# Side-chain substitutions in a minibinder against a DinB family protein

The target is a DinB family protein from an Acidimicrobiales bacterium.

Target sequence: MSDRYSKLAPRDLVITMRSLSRRFDEALGPVRSDPERFARRDELIDGASLTGHVEGLARHLGLLEQEIFKLTSEGDPVINGEALASTPPPAAVDRSIGLDAAQAALAASADAIGTRLDGVSSEQWSFRAPASNGIKVMLADVAQHAARVGAEGLRETQRLIDRI

Starting minibinder sequence: MSADEVDKEEYVEEVSEELGLSEENREKLRKKLDEFSPDGKGIDVSKYRDYLASGEVDEDFDLPSELRFSLEDLLIVLAELQSRRRRRQ

Predicted starting complex, target first:
């Protein structure tokens, strides 16, 4: 199924991934500078908090970082299908790491993905590998998914910020 | 207009429709794109992508915030118009 992110050229995916750190800094800055809004970072709005949302994004991009490194460095990779889901995997432990740590982890994974993709050859972009759920995936599709997760996650982050 | 260019007014129209830009913000986008349009008609795609990649877009207060927060939309429309241009030729 094609979507709007399938229009992005490889360079555009790199730009998108490398932009996320600064864009999240800009989005979250007003929250950090306002003690009353910052105090509300853990409030549930429609079942999700700002902190929980950013933590989920960090976990999701972290998985995608791992799978992109596998696709670009291993001869016979098998891709973790959880990385390909539309939603982040649940936390391994029932404990928040906090908004600051989650943002830092998100930025590190986004930057690592962008840097790795910038080094990918045109031949590597079409490389296919099986996922653990039985479908075959192409590096380009996984990279598009990472950009989607990051960009749509940022939009949802802004929406949550606007409600607190 | 060369193969590495996209029509400026077509780009402004498509981005404006995608983001629901006001007439004021549409004009701000048009004026910014003039920096990448030596003949006033075509956007130099390479220079524009370099600007978008540089981080300058985030500090460019001549641009409305909805454009600065919509980087992937700016890139998606650009890619779509390059594709349309190639198909028309």
């Amino acid at each position: 199924m094609s979507d709007r992110y399938s229009k992005l050229a490889p360079r555009d995916l790199v730009i998108t991934m490398r932009s996320l750190s600064r864009r999240f800094d800009e989005a979250l800055g007003p929250v950090r500078s306002d003690p009353e809004r910052f105090a509300r970072r853990d409030e549930l709005i429609d079942g999700a908090s700002l902190t929980g949302h950013v933590e989920g994004l960090a976990r999701h991009l972290g998985l995608l970082e791992q799978e992109i490194f596998k696709l670009t460095s291993e001869g016979d990779p098998v891709i973790n299908g959880e990385a390909l889901a539309s939603t982040p995997p649940p936390a391994a432990v029932d404990r928040s790491i906090g908004l600051d740590a989650a943002q830092a982890a998100l930025a590190a994974s986004a930057d690592a993905i962008g840097t790795r993709l910038d080094g990918v050859s045109s031949e590597q972009w079409s490389f296919r590998a099986p996922a653990s759920n039985g479908i075959k995936v192409m590096l380009a599709d996984v990279a598009q998914h990472a950009a989607r997760v990051g960009a749509e996650g940022l939009r949802e982050t802004q929406r949550l910020i606007d409600r607190i | 207009m060369s193969a590495d260019e996209v029509d400026k007014e077509e780009y402004v129209e498509e981005v404006s429709e995608e983001l629901g830009l006001s007439e004021e913000n549409r004009e701000k986008l048009r004026k910014k794109l003039d920096e990448f349009s030596p003949d006033g008609k075509g956007i130099d795609v390479s220079k524009y992508r370099d600007y978008l990649a540089s981080g300058e877009v985030d500090e460019d207060f001549d641009l409305p915030s909805e454009l600065r927060f919509s980087l992937e939309d700016l890139l998606i429309v650009l890619a779509e118009l390059q594709s349309r241009r190639r198909r028309r030729q």

All structures here were computed, and every change in binding is a model's prediction about the interface, with nothing measured experimentally.

## Helix 6 and the target's N-terminal region

The first design combined Val12→Ile in the binder's helix 1 with Ile76→Phe in helix 6, and the pair was predicted to be tolerated. Position 12 made no consistent contact with the target as either residue. Ile76 had rested against the target's Arg4, Lys7 and Leu8, and the phenylalanine kept Arg4 and Lys7 but lost Leu8. Arginine and lysine have long hydrocarbon stems beneath their charges, which may explain why either nonpolar residue could lie there. Neither substitution was kept.

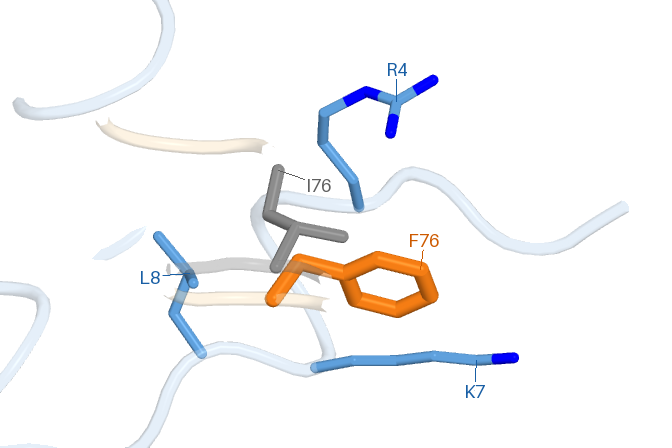
Ile76→Phe beside the target's Arg4, Lys7 and Leu8, with the old side chain in gray, the new one in orange and target residues in blue. These views use one predicted model apiece and draw its polar contacts as dashes; some don't hold up in repeat predictions, and the text doesn't count them.

Leu71→Lys, also in helix 6, caused a large decrease in predicted affinity. The leucine had only grazed the target's Ile15, Ser19, Arg22 and Arg23, yet with lysine the binder could no longer be placed reliably. A positive charge so near two arginines was a plausible cause. Even a residue that makes little contact can be restricted by its surroundings.

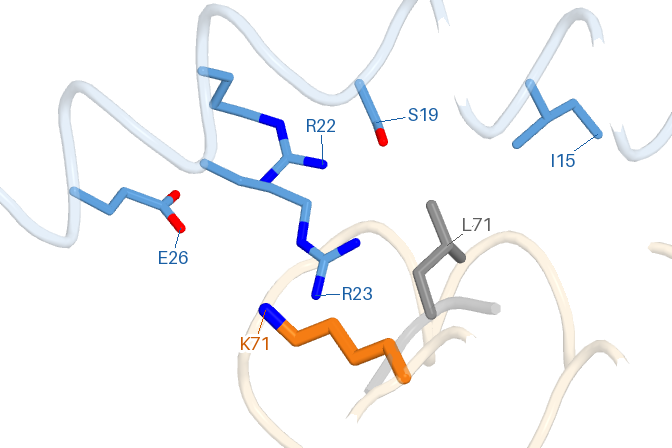
Leu71→Lys with the target's Ile15, Ser19, Arg22, Arg23 and Glu26.

Arg68→Asp in helix 5, together with Ala79→Thr in helix 6, left predicted affinity essentially unchanged. The aspartate gave up the salt bridge from Arg68 to the target's Glu26. The threonine formed a hydrogen bond to the target's Asp12, which the alanine had only brushed. Elsewhere, salt bridges from the binder's Glu18 and Glu80 to the target's Arg4 and Lys7, respectively, disappeared. Gains and losses may have cancelled, or each may have mattered little. The starting sequence remained the best design so far.

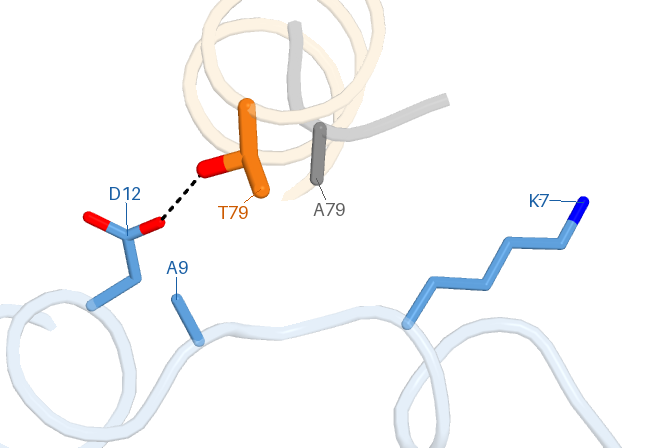
Ala79→Thr with the target's Lys7, Ala9 and Asp12.

## Helix 4 and the margins of the interface

In helix 4, Asp58→Gln was predicted to be tolerated. The aspartate had mixed surroundings: it lay against the target's Arg22 and formed a salt bridge with it, but it also sat near the like charge of the target's Glu26. Neutral glutamine removed both the attraction and the repulsion and leaned on the target's Arg23 instead. This looked like an even trade, and it was not carried forward.

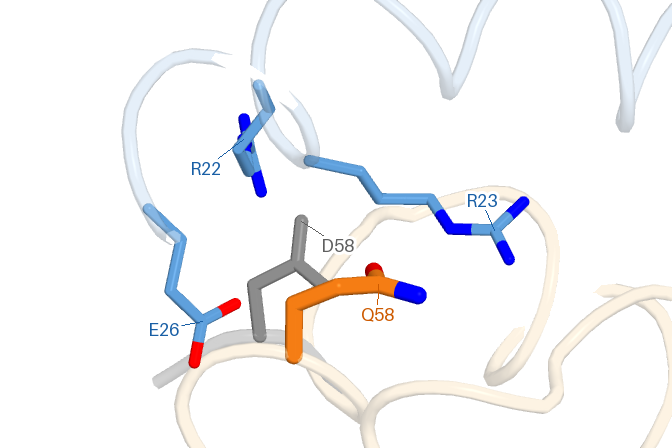
Asp58→Gln with the target's Arg22, Arg23 and Glu26.

Predicted affinity held steady with Lys32→Arg in helix 2. Neither side chain engaged the target, and the positive charge was preserved. The target's Lys7 exchanged a contact with the binder's Ile76 for one with Ala79, a shift with no apparent consequence. Lys32 stayed.

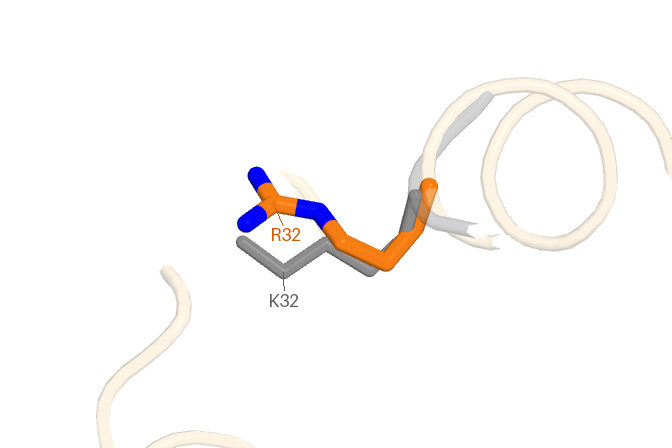
Lys32→Arg, with no target residue near enough to be drawn.

Tyr48→Phe, in helix 3, was predicted to be neutral. It removed a hydroxyl group from a ring that had no lasting contact with the target, and the phenylalanine made none either. The tyrosine was retained.

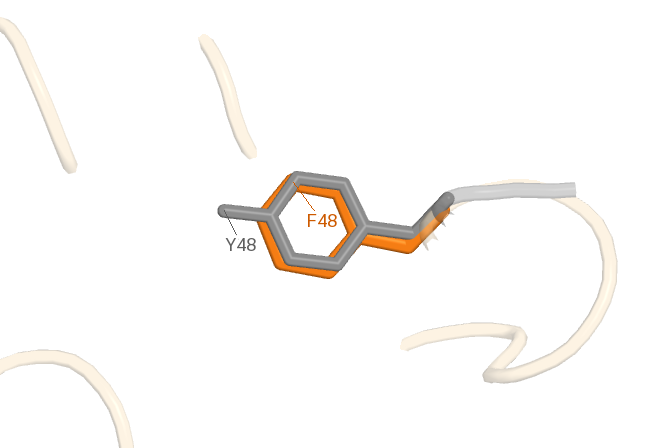
Tyr48→Phe, with no target residue within drawing range.

Back in helix 4, Asp58→Ser was predicted to be damaging. Serine lost the packing and salt bridge with the target's Arg22 and formed a hydrogen bond to the target's Glu26. The missing salt bridge could not be the whole explanation, because glutamine had lost it without penalty. Glutamine's contact with the target's Arg23 might have made the difference, but the contacts did not settle the question. Replacing a repulsion with a hydrogen bond was not enough to give a predicted gain.

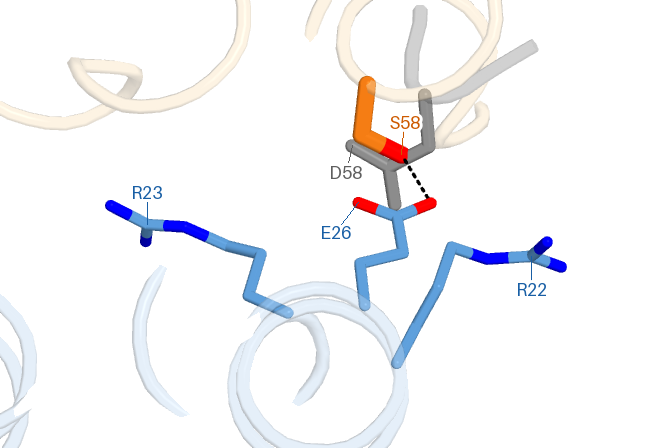
Asp58→Ser with the target's Arg22, Arg23 and Glu26.

Asp73→Trp in helix 6 made little difference to predicted affinity. The aspartate had formed salt bridges with the target's Arg4 and Arg155, whereas the tryptophan simply lay against Arg4, as aromatic rings often do with arginine. Other charges found new partners: the binder's Glu80 switched from the target's Lys7 to Arg4, and the binder's Asp50 paired with the target's Arg11. These rearrangements may have offset the loss. The best design so far was still the starting one.

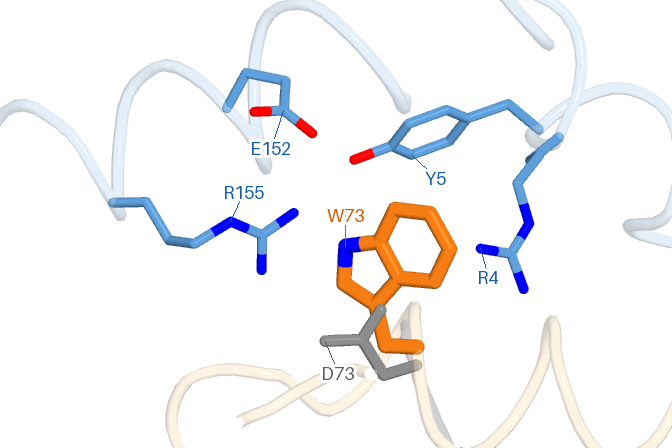
Asp73→Trp with the target's Arg4, Tyr5, Glu152 and Arg155.

The next design paired Asp58→Gly in helix 4 with Gln82→Leu in helix 6, and predicted affinity increased. Glycine gave up the salt bridge to the target's Arg22 and the repulsion from its Glu26, remaining only faintly in contact with both. Position 82 did not engage the target before or after. In helix 3, however, the binder's Arg49 gained packing against the target's Ile15, and Asp50 formed a salt bridge to the target's Arg11. The binder's Ala79 also took over from Ile76 against the target's Lys7.

Glycine might have let the binder settle differently, or leucine might have favored the helical shape of helix 6. Neither substitution was tested alone, so neither could take the credit. Both were carried forward in the new best design so far.

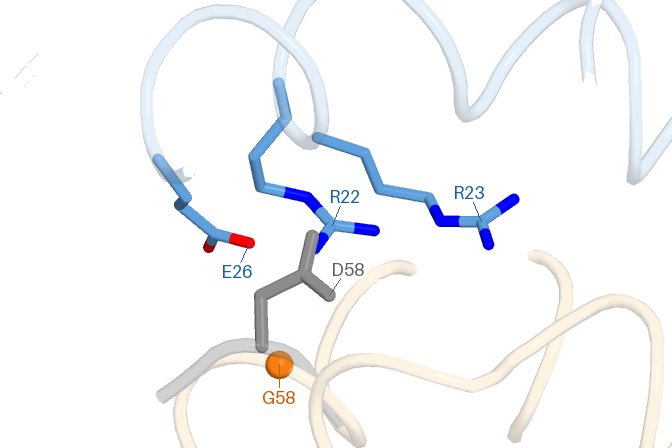
Asp58→Gly with the target's Arg22, Arg23 and Glu26.

## Charged positions in helices 3 and 6

On this new background, Glu72→Tyr in helix 6 was predicted to be severely damaging. The glutamate had made salt bridges with the target's Arg23 and Arg155 while lying against Ala151 and Arg155. With tyrosine, the model found no dependable arrangement of the complex. The substitution removed a negative charge from between two arginines and added a bulky ring, and either change could have been responsible.

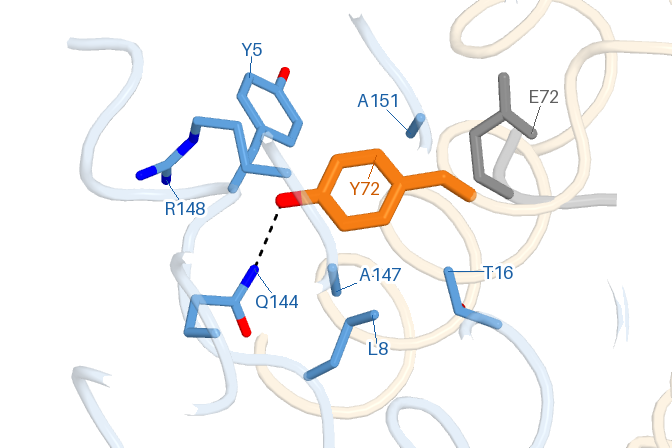
Glu72→Tyr with the target's Tyr5, Leu8, Thr16, Gln144, Ala147, Arg148 and Ala151.

Predicted affinity fell sharply with Arg49→Asn in helix 3. The arginine had served two purposes, packing against the target's Arg11 and Ile15 and forming a salt bridge with its Asp12. Asparagine is much shorter and uncharged, so it could probably do neither well. The binder's placement became too uncertain for new contacts to be assigned.

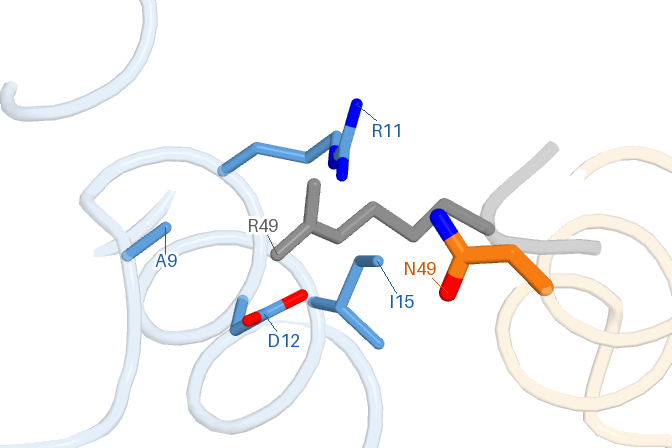
Arg49→Asn with the target's Ala9, Arg11, Asp12 and Ile15.

Combining Arg49→Ile in helix 3 with Asp73→Asn in helix 6 was predicted to be highly damaging, and no trustworthy complex emerged. Isoleucine offered a nonpolar surface but no charge for the target's Asp12. Asparagine removed the charge that had paired the binder's Asp73 with the target's Arg155. Position 49 was the likelier culprit, since position 73 had earlier accepted tryptophan, but this design could not separate the two effects.

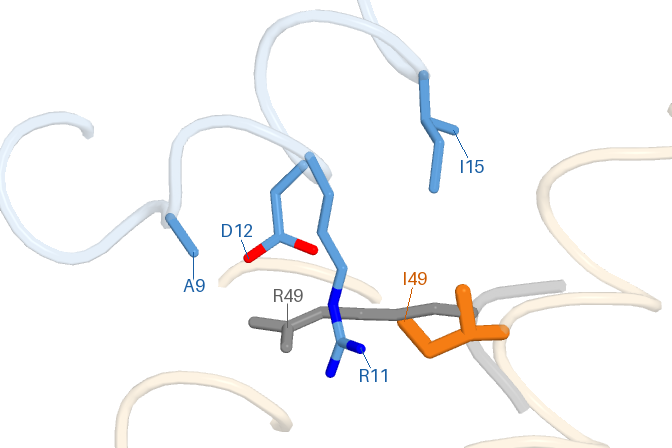
Arg49→Ile with the target's Ala9, Arg11, Asp12 and Ile15.

Glu72→Asp, in helix 6, was predicted to be advantageous. Shorter by one methylene group, the aspartate kept the salt bridge to the target's Arg23 and the contact with Ala151, but it lost the interactions with Arg155 in this model. A shorter list of contacts did not explain the gain. One possibility was that a compact, less flexible acid fitted the space better, which would also agree with the result for tyrosine. Asp72 joined Gly58 and Leu82 in the best design so far.

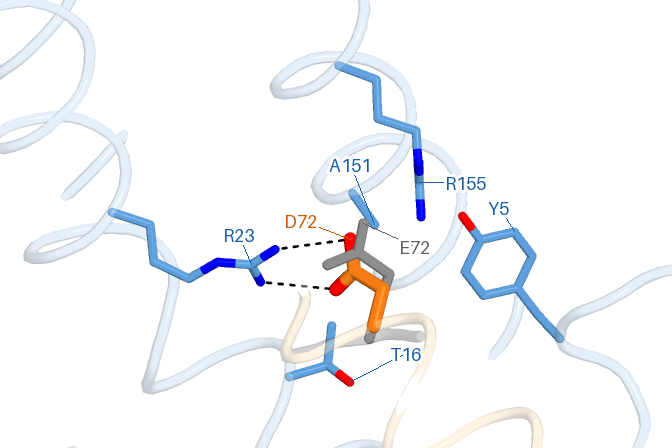
Glu72→Asp with the target's Tyr5, Thr16, Arg23, Ala151 and Arg155.

With Arg49→Gln in helix 3, predicted affinity decreased steeply. Glutamine still lay against the target's Arg11, but it lost Ile15 and made a hydrogen bond to the target's Asp12 in place of the salt bridge. Reaching the same partner with a neutral group was not sufficient, which suggested that arginine's charge, its length or both mattered. Arg49 was kept.

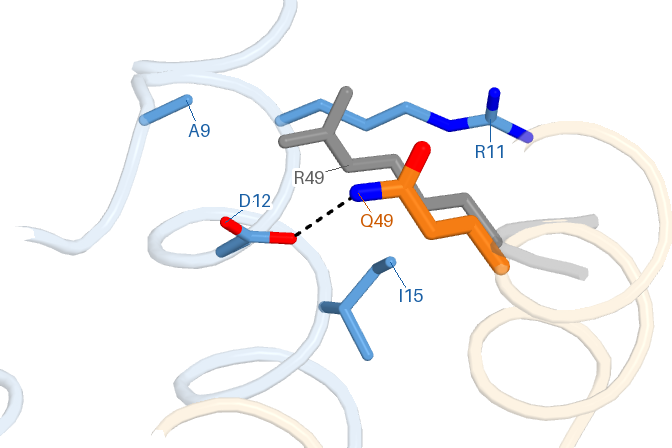
Arg49→Gln with the target's Ala9, Arg11, Asp12 and Ile15.

## Helix 6, its preceding loop and helix 3

Ile76→Tyr in helix 6 lowered predicted affinity. In the best design so far, the isoleucine nestled against the target's Arg4, Tyr5 and Leu8, and the tyrosine retained only Arg4. The salt bridge from the binder's Asp73 to the target's Arg155 also went, as did the contact between the binder's Ser83 and the target's Lys7. Phenylalanine had been tolerated here, so an aromatic ring was not necessarily the problem. The added hydroxyl might have suited this spot poorly, although the two rings were tested on different backgrounds.

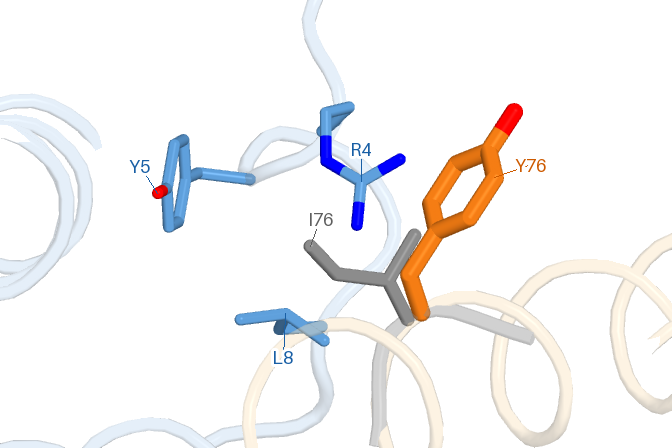
Ile76→Tyr with the target's Arg4, Tyr5 and Leu8.

In the loop leading into helix 6, Ser70→Asn increased predicted affinity. Serine had made no persistent contact with the target, whereas asparagine formed a hydrogen bond to the target's Arg155. Its amide reaches farther than a serine hydroxyl and carries an oxygen well suited to accepting a bond from arginine. That added interaction probably accounted for the gain, and Asn70 became part of the best design so far.

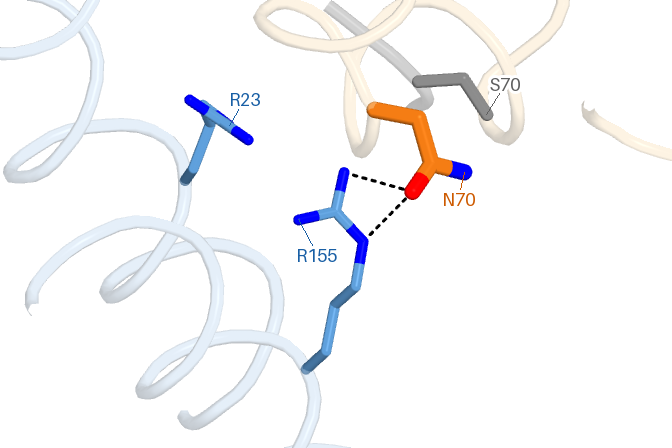
Ser70→Asn with the target's Arg23 and Arg155.

Farther along helix 6, Ser83→Leu was predicted to be strongly damaging. The small serine had sat against the target's Lys7, and with leucine the model could not settle on a convincing complex. A larger, branched side chain may have crowded that part of the target's loop, though no reliable structure was available to show it. Ser83 remained.

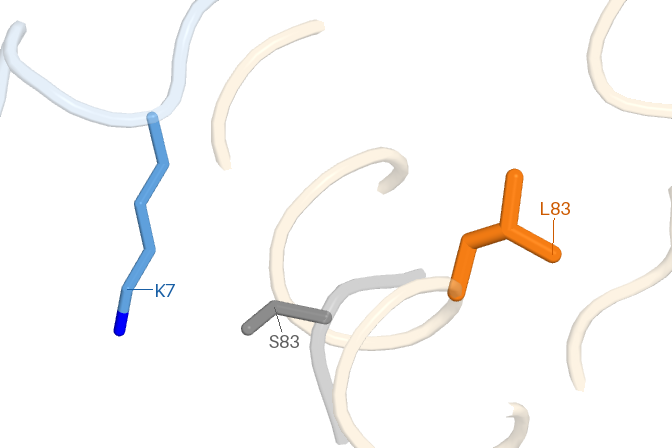
Ser83→Leu with the target's Lys7, the variant overlaid on the earlier design's pose.

Arg49→Tyr in helix 3 decreased predicted affinity. The ring lay against the target's Arg11, Asp12 and Ile15, and a hydrogen bond to Asp12 replaced the salt bridge. In helix 6, the binder's Ala79 lost contact with the target's Leu8, while Ser83 and the like-charged Arg87 drew away from the target's Lys7. The penalty was milder than with asparagine or glutamine, perhaps because tyrosine preserved the packing against Ile15. Like every replacement tried here, it lacked the positive charge, and it was not adopted.

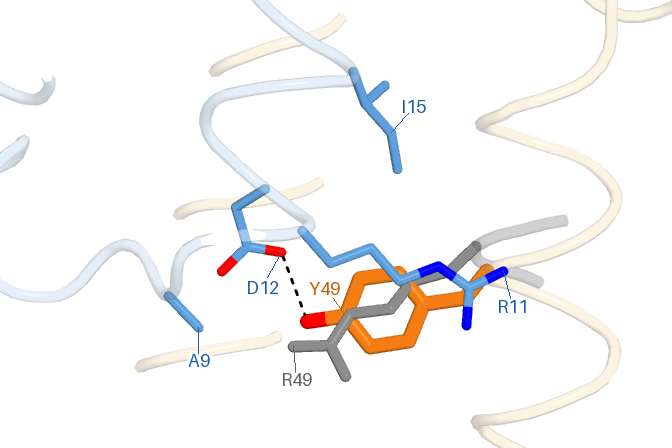
Arg49→Tyr with the target's Ala9, Arg11, Asp12 and Ile15.

## The assembled complex

The best design overall carried Asp58→Gly, Ser70→Asn, Glu72→Asp and Gln82→Leu. Its predicted affinity was far higher than that of the starting design, and its interface was modelled with confidence. In this model, the binder's Asp72 formed salt bridges with both Arg23 and Arg155 of the target and a hydrogen bond to its Tyr5, so the earlier loss of Arg155 did not persist.

Final sequence: MSADEVDKEEYVEEVSEELGLSEENREKLRKKLDEFSPDGKGIDVSKYRDYLASGEVGEDFDLPSELRFNLDDLLIVLAELLSRRRRRQ

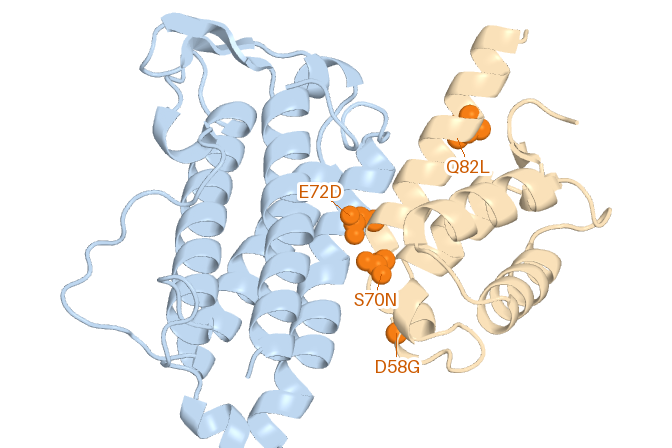
The whole final complex, with the target in pale blue, the binder in pale orange and the side chains that differ from the start as orange spheres.

## What this target wants from a binder

The predictions favored two charged anchors on the binder. Position 49 needed arginine, long enough to lie against the target's Arg11 and Ile15 and charged to pair with its Asp12. Position 72 did best with a short acid between the target's Arg23 and Arg155, supported by Asn70 as a further hydrogen-bond partner for Arg155.

Around these anchors, the modelled interface used nonpolar side chains: the binder's Leu71 against the target's Arg23, Leu75 against Asp12 and Ile15, and Ile76 against Arg4, Tyr5 and Leu8. The small Ala79 and Ser83 met the target's Lys7. The binder's Phe69 contributed a backbone hydrogen bond to the target's Arg23 and packing against Leu154 and Gln158, though it was never varied. Acids at binder positions 18, 50, 73 and 80 complemented the target's positive charges, but not every salt bridge was essential, and those from positions 58, 68 and 73 could be lost without a net predicted cost. Glycine at 58 and leucine at 82 were favored as a pair.

The predictions argued most strongly against asparagine or glutamine at binder position 49, lysine at 71, tyrosine at 72 and leucine at 83. They also disfavored serine at 58 and tyrosine at 49 or 76, while conservative substitutions away from the interface brought no predicted benefit.